The binder, an antibody Fv, covers a largely hydrophobic helix face on a DUF2188 domain-containing protein, along with the following loop and nearby strands. Every structure here is computed, and each gain, loss or neutral effect is an estimate rather than a measurement.

Target: MTEIHYGVVRVAGRWRLIGQGLNLDSYDSRKAATRAALRLTSFASGLGVPVDLHVQDENGGLRRKRISLGGRA

Starting binder: VH: QVQLVQSGAEVKKPGSSVKVSCKAFGGFSPNFVISWVRQAPGQGLEWMGRINPFRGTTNYAQKFQGRVTLIADKSTNTAYMELSSLRSEDTAVYYCAGFEFPSPSEMKLIWGQGTMVTVSS VL: DIQMTQSPSSLSASVGDRVTITCRASQGIDGALAWYQQKPEKAPKSLIYAADTLQSGVPSRFSGSGSGTDFTLTISSLQPEDFATYYCQQVYSHRNTFGGGTKVEIK

The predicted pose of the binder on its target:
Amino acid sequence: MTEIHYGVVRVAGRWRLIGQGLNLDSYDSRKAATRAALRLTSFASGLGVPVDLHVQDENGGLRRKRISLGGRA
Amino acid sequence: QVQLVQSGAEVKKPGSSVKVSCKAFGGFSPNFVISWVRQAPGQGLEWMGRINPFRGTTNYAQKFQGRVTLIADKSTNTAYMELSSLRSEDTAVYYCAGFEFPSPSEMKLIWGQGTMVTVSS
Amino acid sequence: DIQMTQSPSSLSASVGDRVTITCRASQGIDGALAWYQQKPEKAPKSLIYAADTLQSGVPSRFSGSGSGTDFTLTISSLQPEDFATYYCQQVYSHRNTFGGGTKVEIK
């Protein structure tokens, strides 16, 4: 399986989308970063590239986010 | 950036099959998928199916299930679309379209030049 | 399968006009929609992905909006090079589908 993994994580007071081969942005909130990440990864999944997204919670743990946009098997 | 080059135009008789090739210059990466889309003269775009060469998975449009076969040969970086039991309404330009994720600064399909298939008696 | 209904099927407009094209999905697709431009005898060109995000190099006069079932492509000030046919595509399901297309002609 060649799934690509991306993470929405907090770095130095800002939220970032971290992953291979992308220009990574910083966001003011987890909500904004997660929305941007879901749009990107779900669209890629809908075109046939399997992608996993993880979002850092309030305790610093990474939780796998279910991809709804184009993510149906 | 990958470039897709398709095989040349074909004239076929009803009831026969056609096999269109699509070579990926720049090669297949593990996250590269190929969609096939056709367009009959004066008509709109019609999605036929998709293949992921490295996963070996396919998805077909309901209309073409049972008549279309998508194949990829990783050793030659070439994808094939075979359509069987041809009818006159299968006359169309057939496109391959590649998608790779992540792609540098773009979330788009890379289109081949198209292959005209004419089905006539 | 998810049906995509585009309207209008064709339109005539003048340079400088604001043009709006709609695409309606038969069920919710959560914004998993792309827009394409196609000129005669050429392969389609990607314009917009994820309903509202412009591909790089696409002029800012193009914009997309919508979520769920109702989507629009807008050209804020039509230019001579924008006369083409436009298609939407849903990528929500494993069986993608295109809309029927909208031909934009010069008035």

Binder residues are marked HC (heavy chain) or LC (light chain) and numbered sequentially along each chain; unmarked residues are the target's. Each design is built from, and compared with, the reference: the best design so far.

## Design 1: LC 96

Problem: What happens when LC Asn96, in CDR-L3, is mutated to His?

Solution: Predicted binding is improved. Histidine keeps the hydrogen bond to the Gly46 backbone and adds packing against Leu47, probably because its ring offers both a polar edge and a flat face. Although HC Phe99 loses contact with Ala44 and Val49, this becomes the reference.

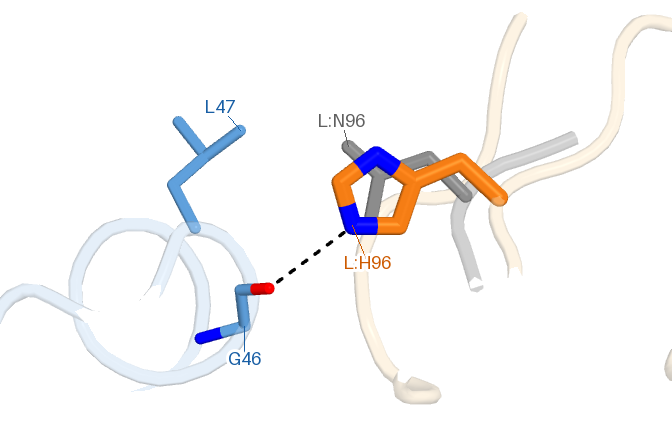
LC Asn96 (gray, overlaid on the new pose) to His (orange), beside target Gly46 and Leu47 (blue). These views use one predicted model apiece and draw its polar contacts as dashes; the description keeps to bonds found in a majority of the models.

## Design 2: HC 31 and LC 30

Problem: How does HC Asn31 to Ser (CDR-H1) fare with LC Asp30 to Leu (CDR-L1)?

Solution: The pair is expected to reduce affinity. The shorter serine only grazes Ile4 and Val49, where asparagine packs. LC 30 stays peripheral, losing its faint contact with Arg39. Either mutation could be responsible.

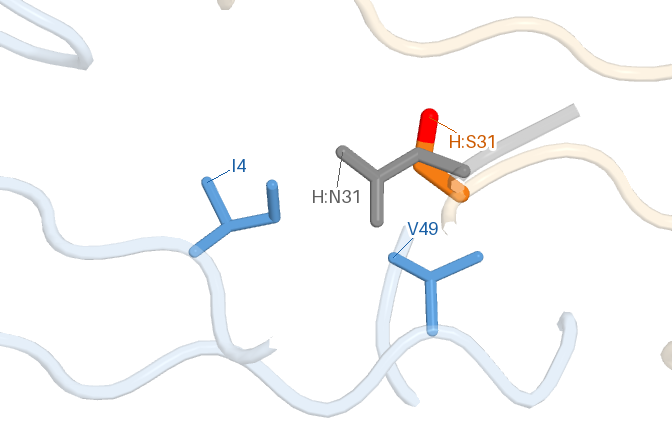
HC Asn31 to Ser, with target Ile4 and Val49.

## Design 3: LC 31 and 92

Problem: What follows from LC Gly31 to Asp (CDR-L1) plus LC Tyr92 to Pro (CDR-L3)?

Solution: This is a much poorer predicted binder, with no reliable pose. In the reference, the glycine skims Arg39 and Phe43, and the tyrosine rests on Gly70. Replacing flexible glycine or introducing rigid proline could distort these loops.

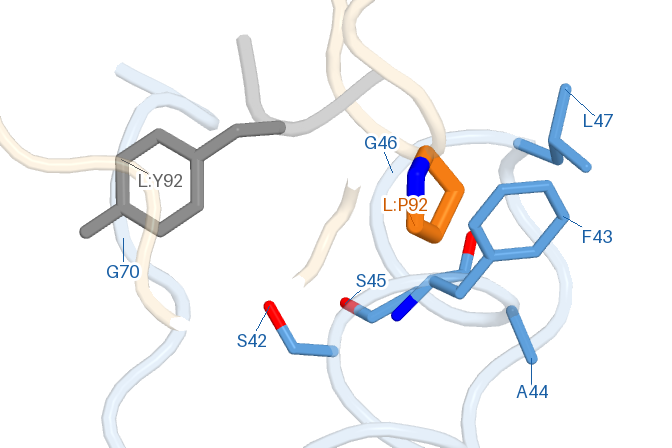
LC Tyr92 to Pro, overlaid on the earlier pose, with target Ser42 through Leu47 and Gly70.

## Design 4: HC 33

Problem: What does HC Val33 to Thr do in CDR-H1?

Solution: Predicted binding is essentially unchanged. Valine packs against Leu47; the similarly shaped threonine hydrogen-bonds to that residue's backbone and touches Gly48. The new bond may only repay the cost of burying a hydroxyl. The reference stays.

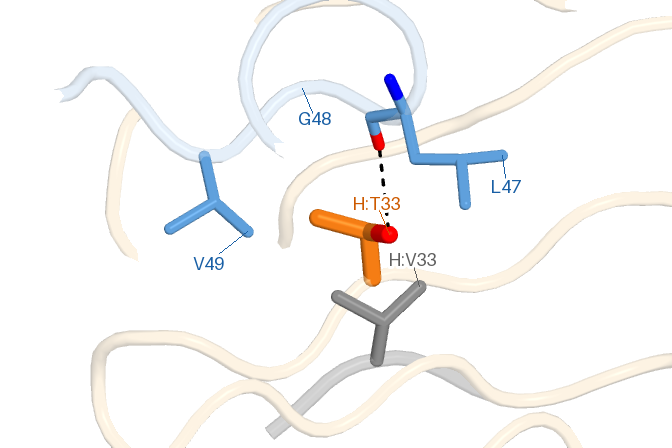
HC Val33 to Thr, with target Leu47, Gly48 and Val49.

## Design 5: HC 101 and 102

Problem: What is the effect of HC Phe101 to Asp with HC Pro102 to Met, both in CDR-H3?

Solution: The modelled interface deteriorates, and the binder's placement is uncertain. The original phenylalanine lies against Tyr6 and Ala44, and the proline against Gln20. A charge on that nonpolar patch may be costly, as may loosening the loop.

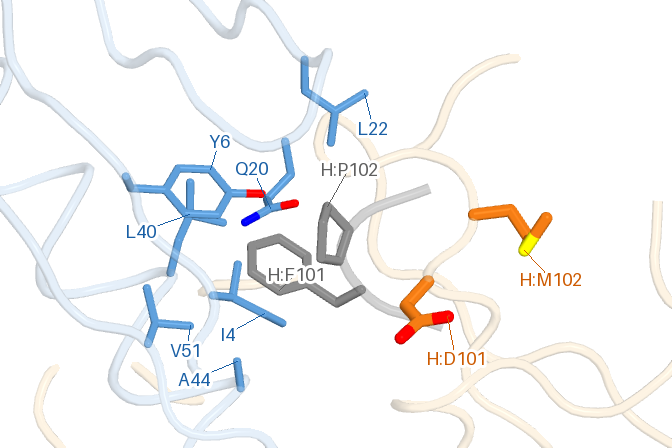
HC Phe101 to Asp and HC Pro102 to Met, overlaid on the earlier pose, with target Tyr6, Gln20 and Ala44.

## Design 6: HC 101

Problem: And HC Phe101 to Arg, alone?

Solution: This is expected to be a weaker binder, again without a trustworthy pose. With design 5, it suggests that the patch around Tyr6 and Ala44 accommodates neither charge well.

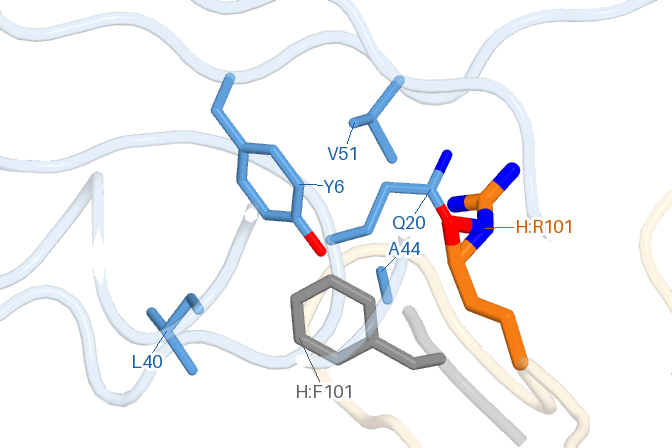
HC Phe101 to Arg, with target Tyr6, Leu40 and Ala44.

## Design 7: HC 101 and LC 32

Problem: How does HC Phe101 to Ile combine with LC Ala32 to Pro (CDR-L1)?

Solution: Predicted binding is about the same, so neither is kept. Isoleucine meets Ile4 instead of Tyr6 and Ala44, while LC 32 shifts from Phe43 to Ser42. HC Phe99 regains Ala44 and Val49. An aromatic ring at HC 101 appears dispensable.

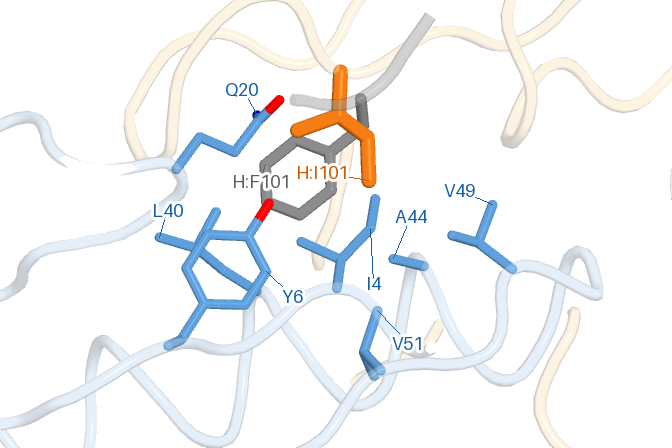
HC Phe101 to Ile, with target Ile4, Tyr6 and Ala44.

## Design 8: HC 33 and LC 49

Problem: What comes of HC Val33 to Ala together with the framework mutation LC Tyr49 to Ala?

Solution: The modelled interface holds steady. HC 33 loosens its hold on Leu47, and LC 49 loses Leu40 but keeps Phe43. New packing by HC Phe99 on Ala44 and Val49, and by HC Met107 on Phe43, may compensate. The reference stands.

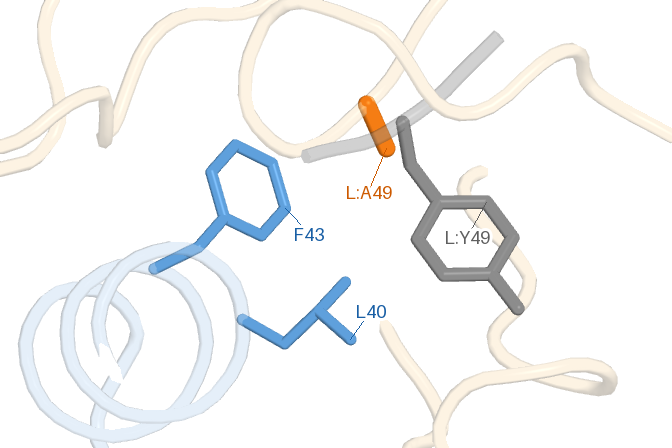
LC Tyr49 to Ala, with target Leu40 and Phe43.

## Design 9: HC 101 and LC 34

Problem: What about HC Phe101 to Tyr with LC Ala34 to Gly (CDR-L1)?

Solution: Predicted binding is reduced. Tyrosine trades Tyr6 and Ala44 for Ile4, glycine lacks the methyl that presses on Phe43, and HC Asn52 loses its hydrogen bond to the Gly48 backbone. The two mutations' effects cannot be separated.

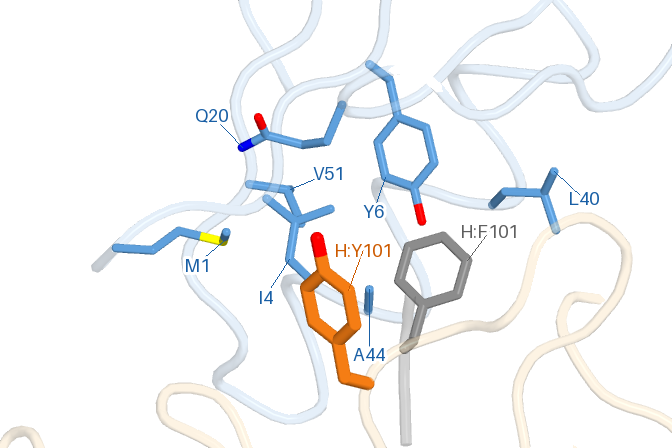
HC Phe101 to Tyr, with target Ile4, Tyr6 and Ala44.

## Design 10: HC 99 and LC 32

Problem: How does the binder respond to HC Phe99 to Met (CDR-H3) and LC Ala32 to Asp?

Solution: It is a poorer predicted binder, and its pose is unresolved. Both original residues touch Phe43, and the phenylalanine also meets Leu47. Removing a ring or adding a charge could each disturb this hydrophobic cluster.

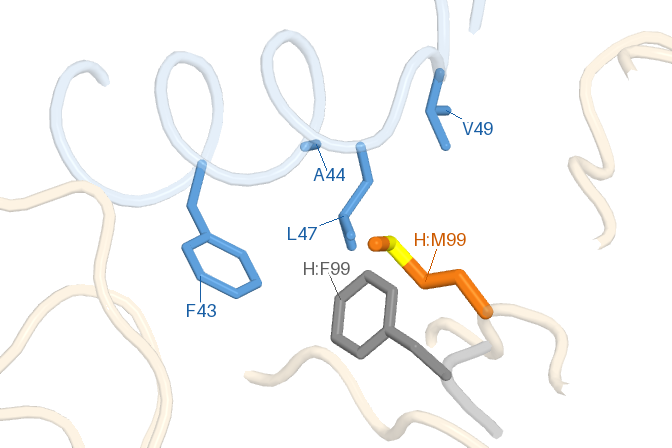
HC Phe99 to Met, with target Phe43, Ala44, Leu47 and Val49.

## Design 11: HC 55

Problem: What happens with HC Arg55 to Ser in CDR-H2?

Solution: The mutation is expected to reduce affinity. Arginine's long side chain lies against Met1 and Pro50, whereas serine only brushes Met1. This position seems to need reach.

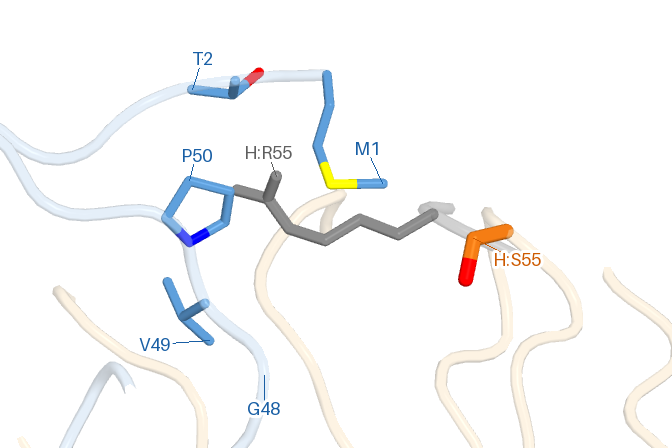
HC Arg55 to Ser, with target Met1 and Pro50.

## Design 12: HC 52 and 101

Problem: What results from HC Asn52 to Val (CDR-H2) plus HC Phe101 to Met?

Solution: The modelled interface improves greatly, making this the reference. Methionine leaves Tyr6, keeps Ala44 and adds Ile4 and Val49. HC Pro104 now makes a backbone hydrogen bond to Tyr6 and packs against Gln20. Valine gives up asparagine's hydrogen bonds to the Leu47 and Gly48 backbone, scarcely touching Gly48. Flexible methionine may let CDR-H3 settle better, but neither mutation is tested alone.

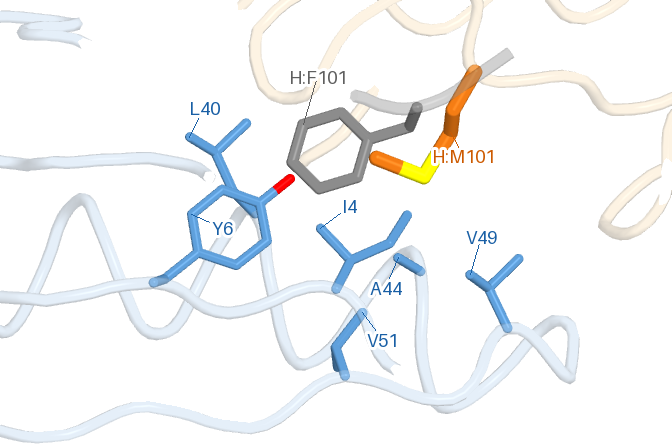
HC Phe101 to Met, with target Ile4, Tyr6, Ala44 and Val49.

## Design 13: LC 32

Problem: What does LC Ala32 to Asn do?

Solution: Predicted binding is sharply reduced. Alanine simply rests on Ser42, while asparagine hydrogen-bonds to its backbone and side chain. However, HC Pro104 loses its Tyr6 bond and Gln20 contact, and HC Met101 loses Val49. The larger polar residue may shift the binder, so that local gains cost more elsewhere.

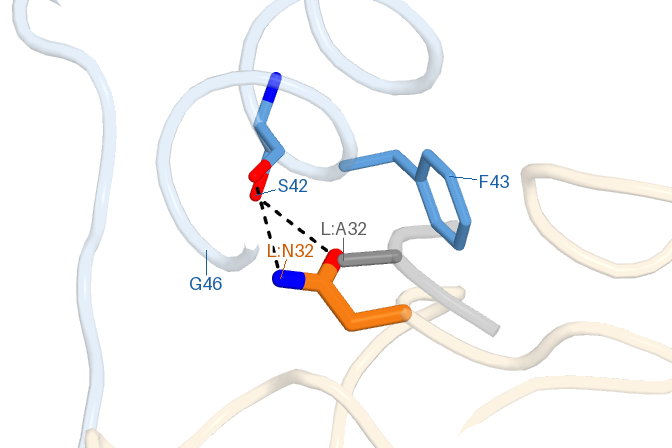
LC Ala32 to Asn, with target Ser42, Phe43 and Gly46.

## Design 14: HC 50 and LC 92

Problem: How does HC Arg50 to Ala (CDR-H2) fare alongside LC Tyr92 to Phe?

Solution: This is expected to be a far weaker binder. HC 50 loses its light touch on Leu47 and Gly48, and the LC 92 ring slides from Ser68 and Leu69 to Gly70, which LC His94 no longer contacts. HC Met101 also loses Val49, and HC Met107 loses Phe43. Either mutation might unseat the binder.

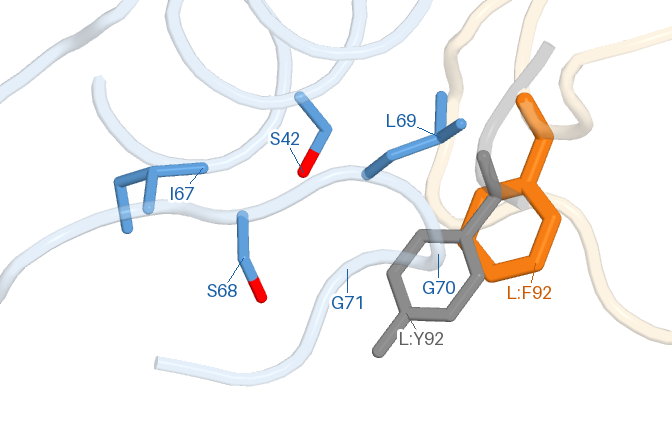
LC Tyr92 to Phe, with target Ser68, Leu69 and Gly70.

## Design 15: HC 33 and 55

Problem: What follows when HC Val33 to Thr is paired with HC Arg55 to Tyr?

Solution: The pair is expected to enhance affinity and is carried forward. Threonine keeps the Leu47 packing, hydrogen-bonds to that backbone and adds Gly48. Tyrosine still reaches Met1, though arginine's bond to the Gly48 backbone disappears. HC Arg50 and HC Val52 close onto Leu47 and Gly48, respectively. Threonine alone is neutral in design 4, but the reference has since changed, so the gain cannot be assigned to tyrosine.

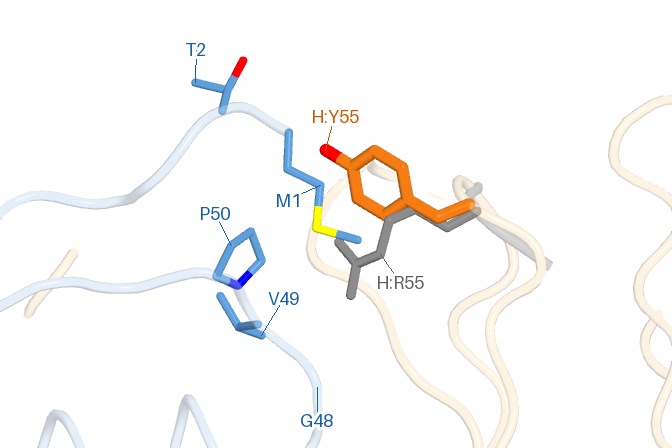
HC Arg55 to Tyr, with target Met1, Gly48 and Pro50.

## Design 16: LC 92

Problem: What is the effect of LC Tyr92 to Arg?

Solution: The modelled interface deteriorates markedly. Tyrosine packs against Ser68 and bonds to it through the backbone; arginine merely skims Ser68 through Gly71. LC His94 loses Gly70, and LC Asp52 loses packing against Arg39. The ring probably steadies this edge of the interface.

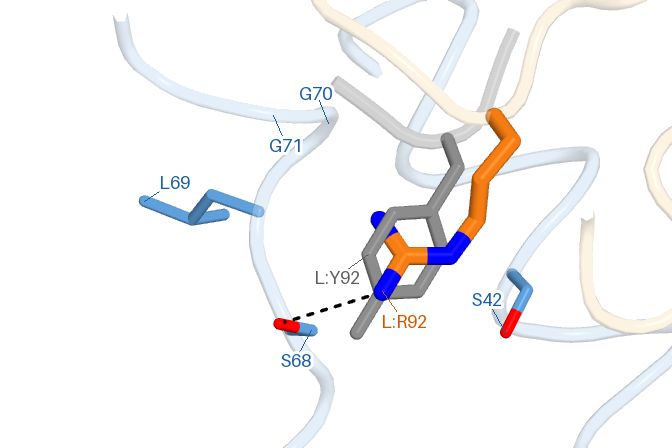
LC Tyr92 to Arg, with target Ser68 through Gly71.

## Design 17: HC 99

Problem: What happens with HC Phe99 to Val?

Solution: Valine gives a much poorer predicted binder. Phenylalanine spans Phe43, Ala44, Leu47 and Val49; valine reaches only Leu47, and HC Met101 also loses Ala44. Being hydrophobic is apparently insufficient without the size and shape to fill this site.

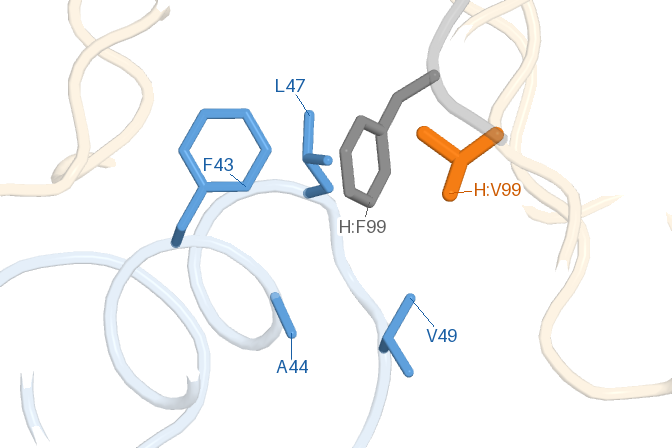
HC Phe99 to Val, with target Phe43, Ala44, Leu47 and Val49.

## What this target wants

Design 15 is the best overall, a far better predicted binder than the start, with a confidently modelled interface. It carries HC Thr33, HC Val52, HC Tyr55, HC Met101 and LC His96.

Final binder: VH: QVQLVQSGAEVKKPGSSVKVSCKAFGGFSPNFTISWVRQAPGQGLEWMGRIVPFYGTTNYAQKFQGRVTLIADKSTNTAYMELSSLRSEDTAVYYCAGFEMPSPSEMKLIWGQGTMVTVSS VL: DIQMTQSPSSLSASVGDRVTITCRASQGIDGALAWYQQKPEKAPKSLIYAADTLQSGVPSRFSGSGSGTDFTLTISSLQPEDFATYYCQQVYSHRHTFGGGTKVEIK

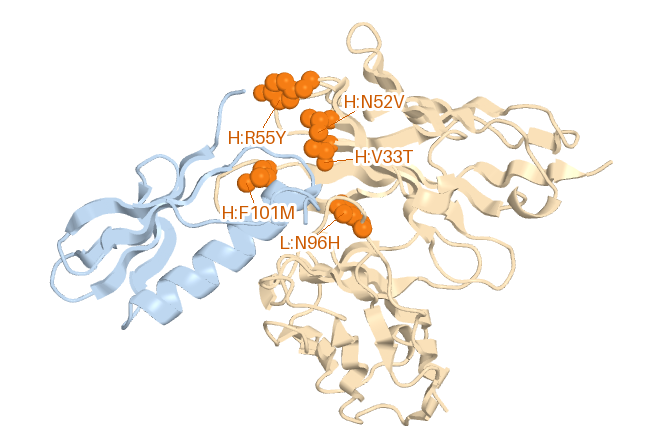
The final complex, with the target pale blue, the binder pale orange and mutated side chains as orange spheres.

The predictions favor close nonpolar packing over Phe43, Ala44, Leu47 and Val49, with a large aromatic at HC 99 and a flexible hydrophobe at HC 101, the latter adopted together with HC Val52. Around this core, they favor polar partners for exposed backbone: LC His96 for Gly46 and, alongside HC Tyr55, HC Thr33 for Leu47. At the edges, they favor a side chain at HC 55 long enough to reach Met1, and tyrosine at LC 92 beside Ser68. The best model also retains the backbone bond from HC Pro104 to Tyr6 and the salt bridge from LC Asp52 to Arg39.

The predictions argue against charge at HC 101, shrinking HC 99 or HC 55, replacing LC Tyr92, and placing asparagine or aspartate at LC 32. An added hydrogen bond appears useful only when the surrounding packing survives.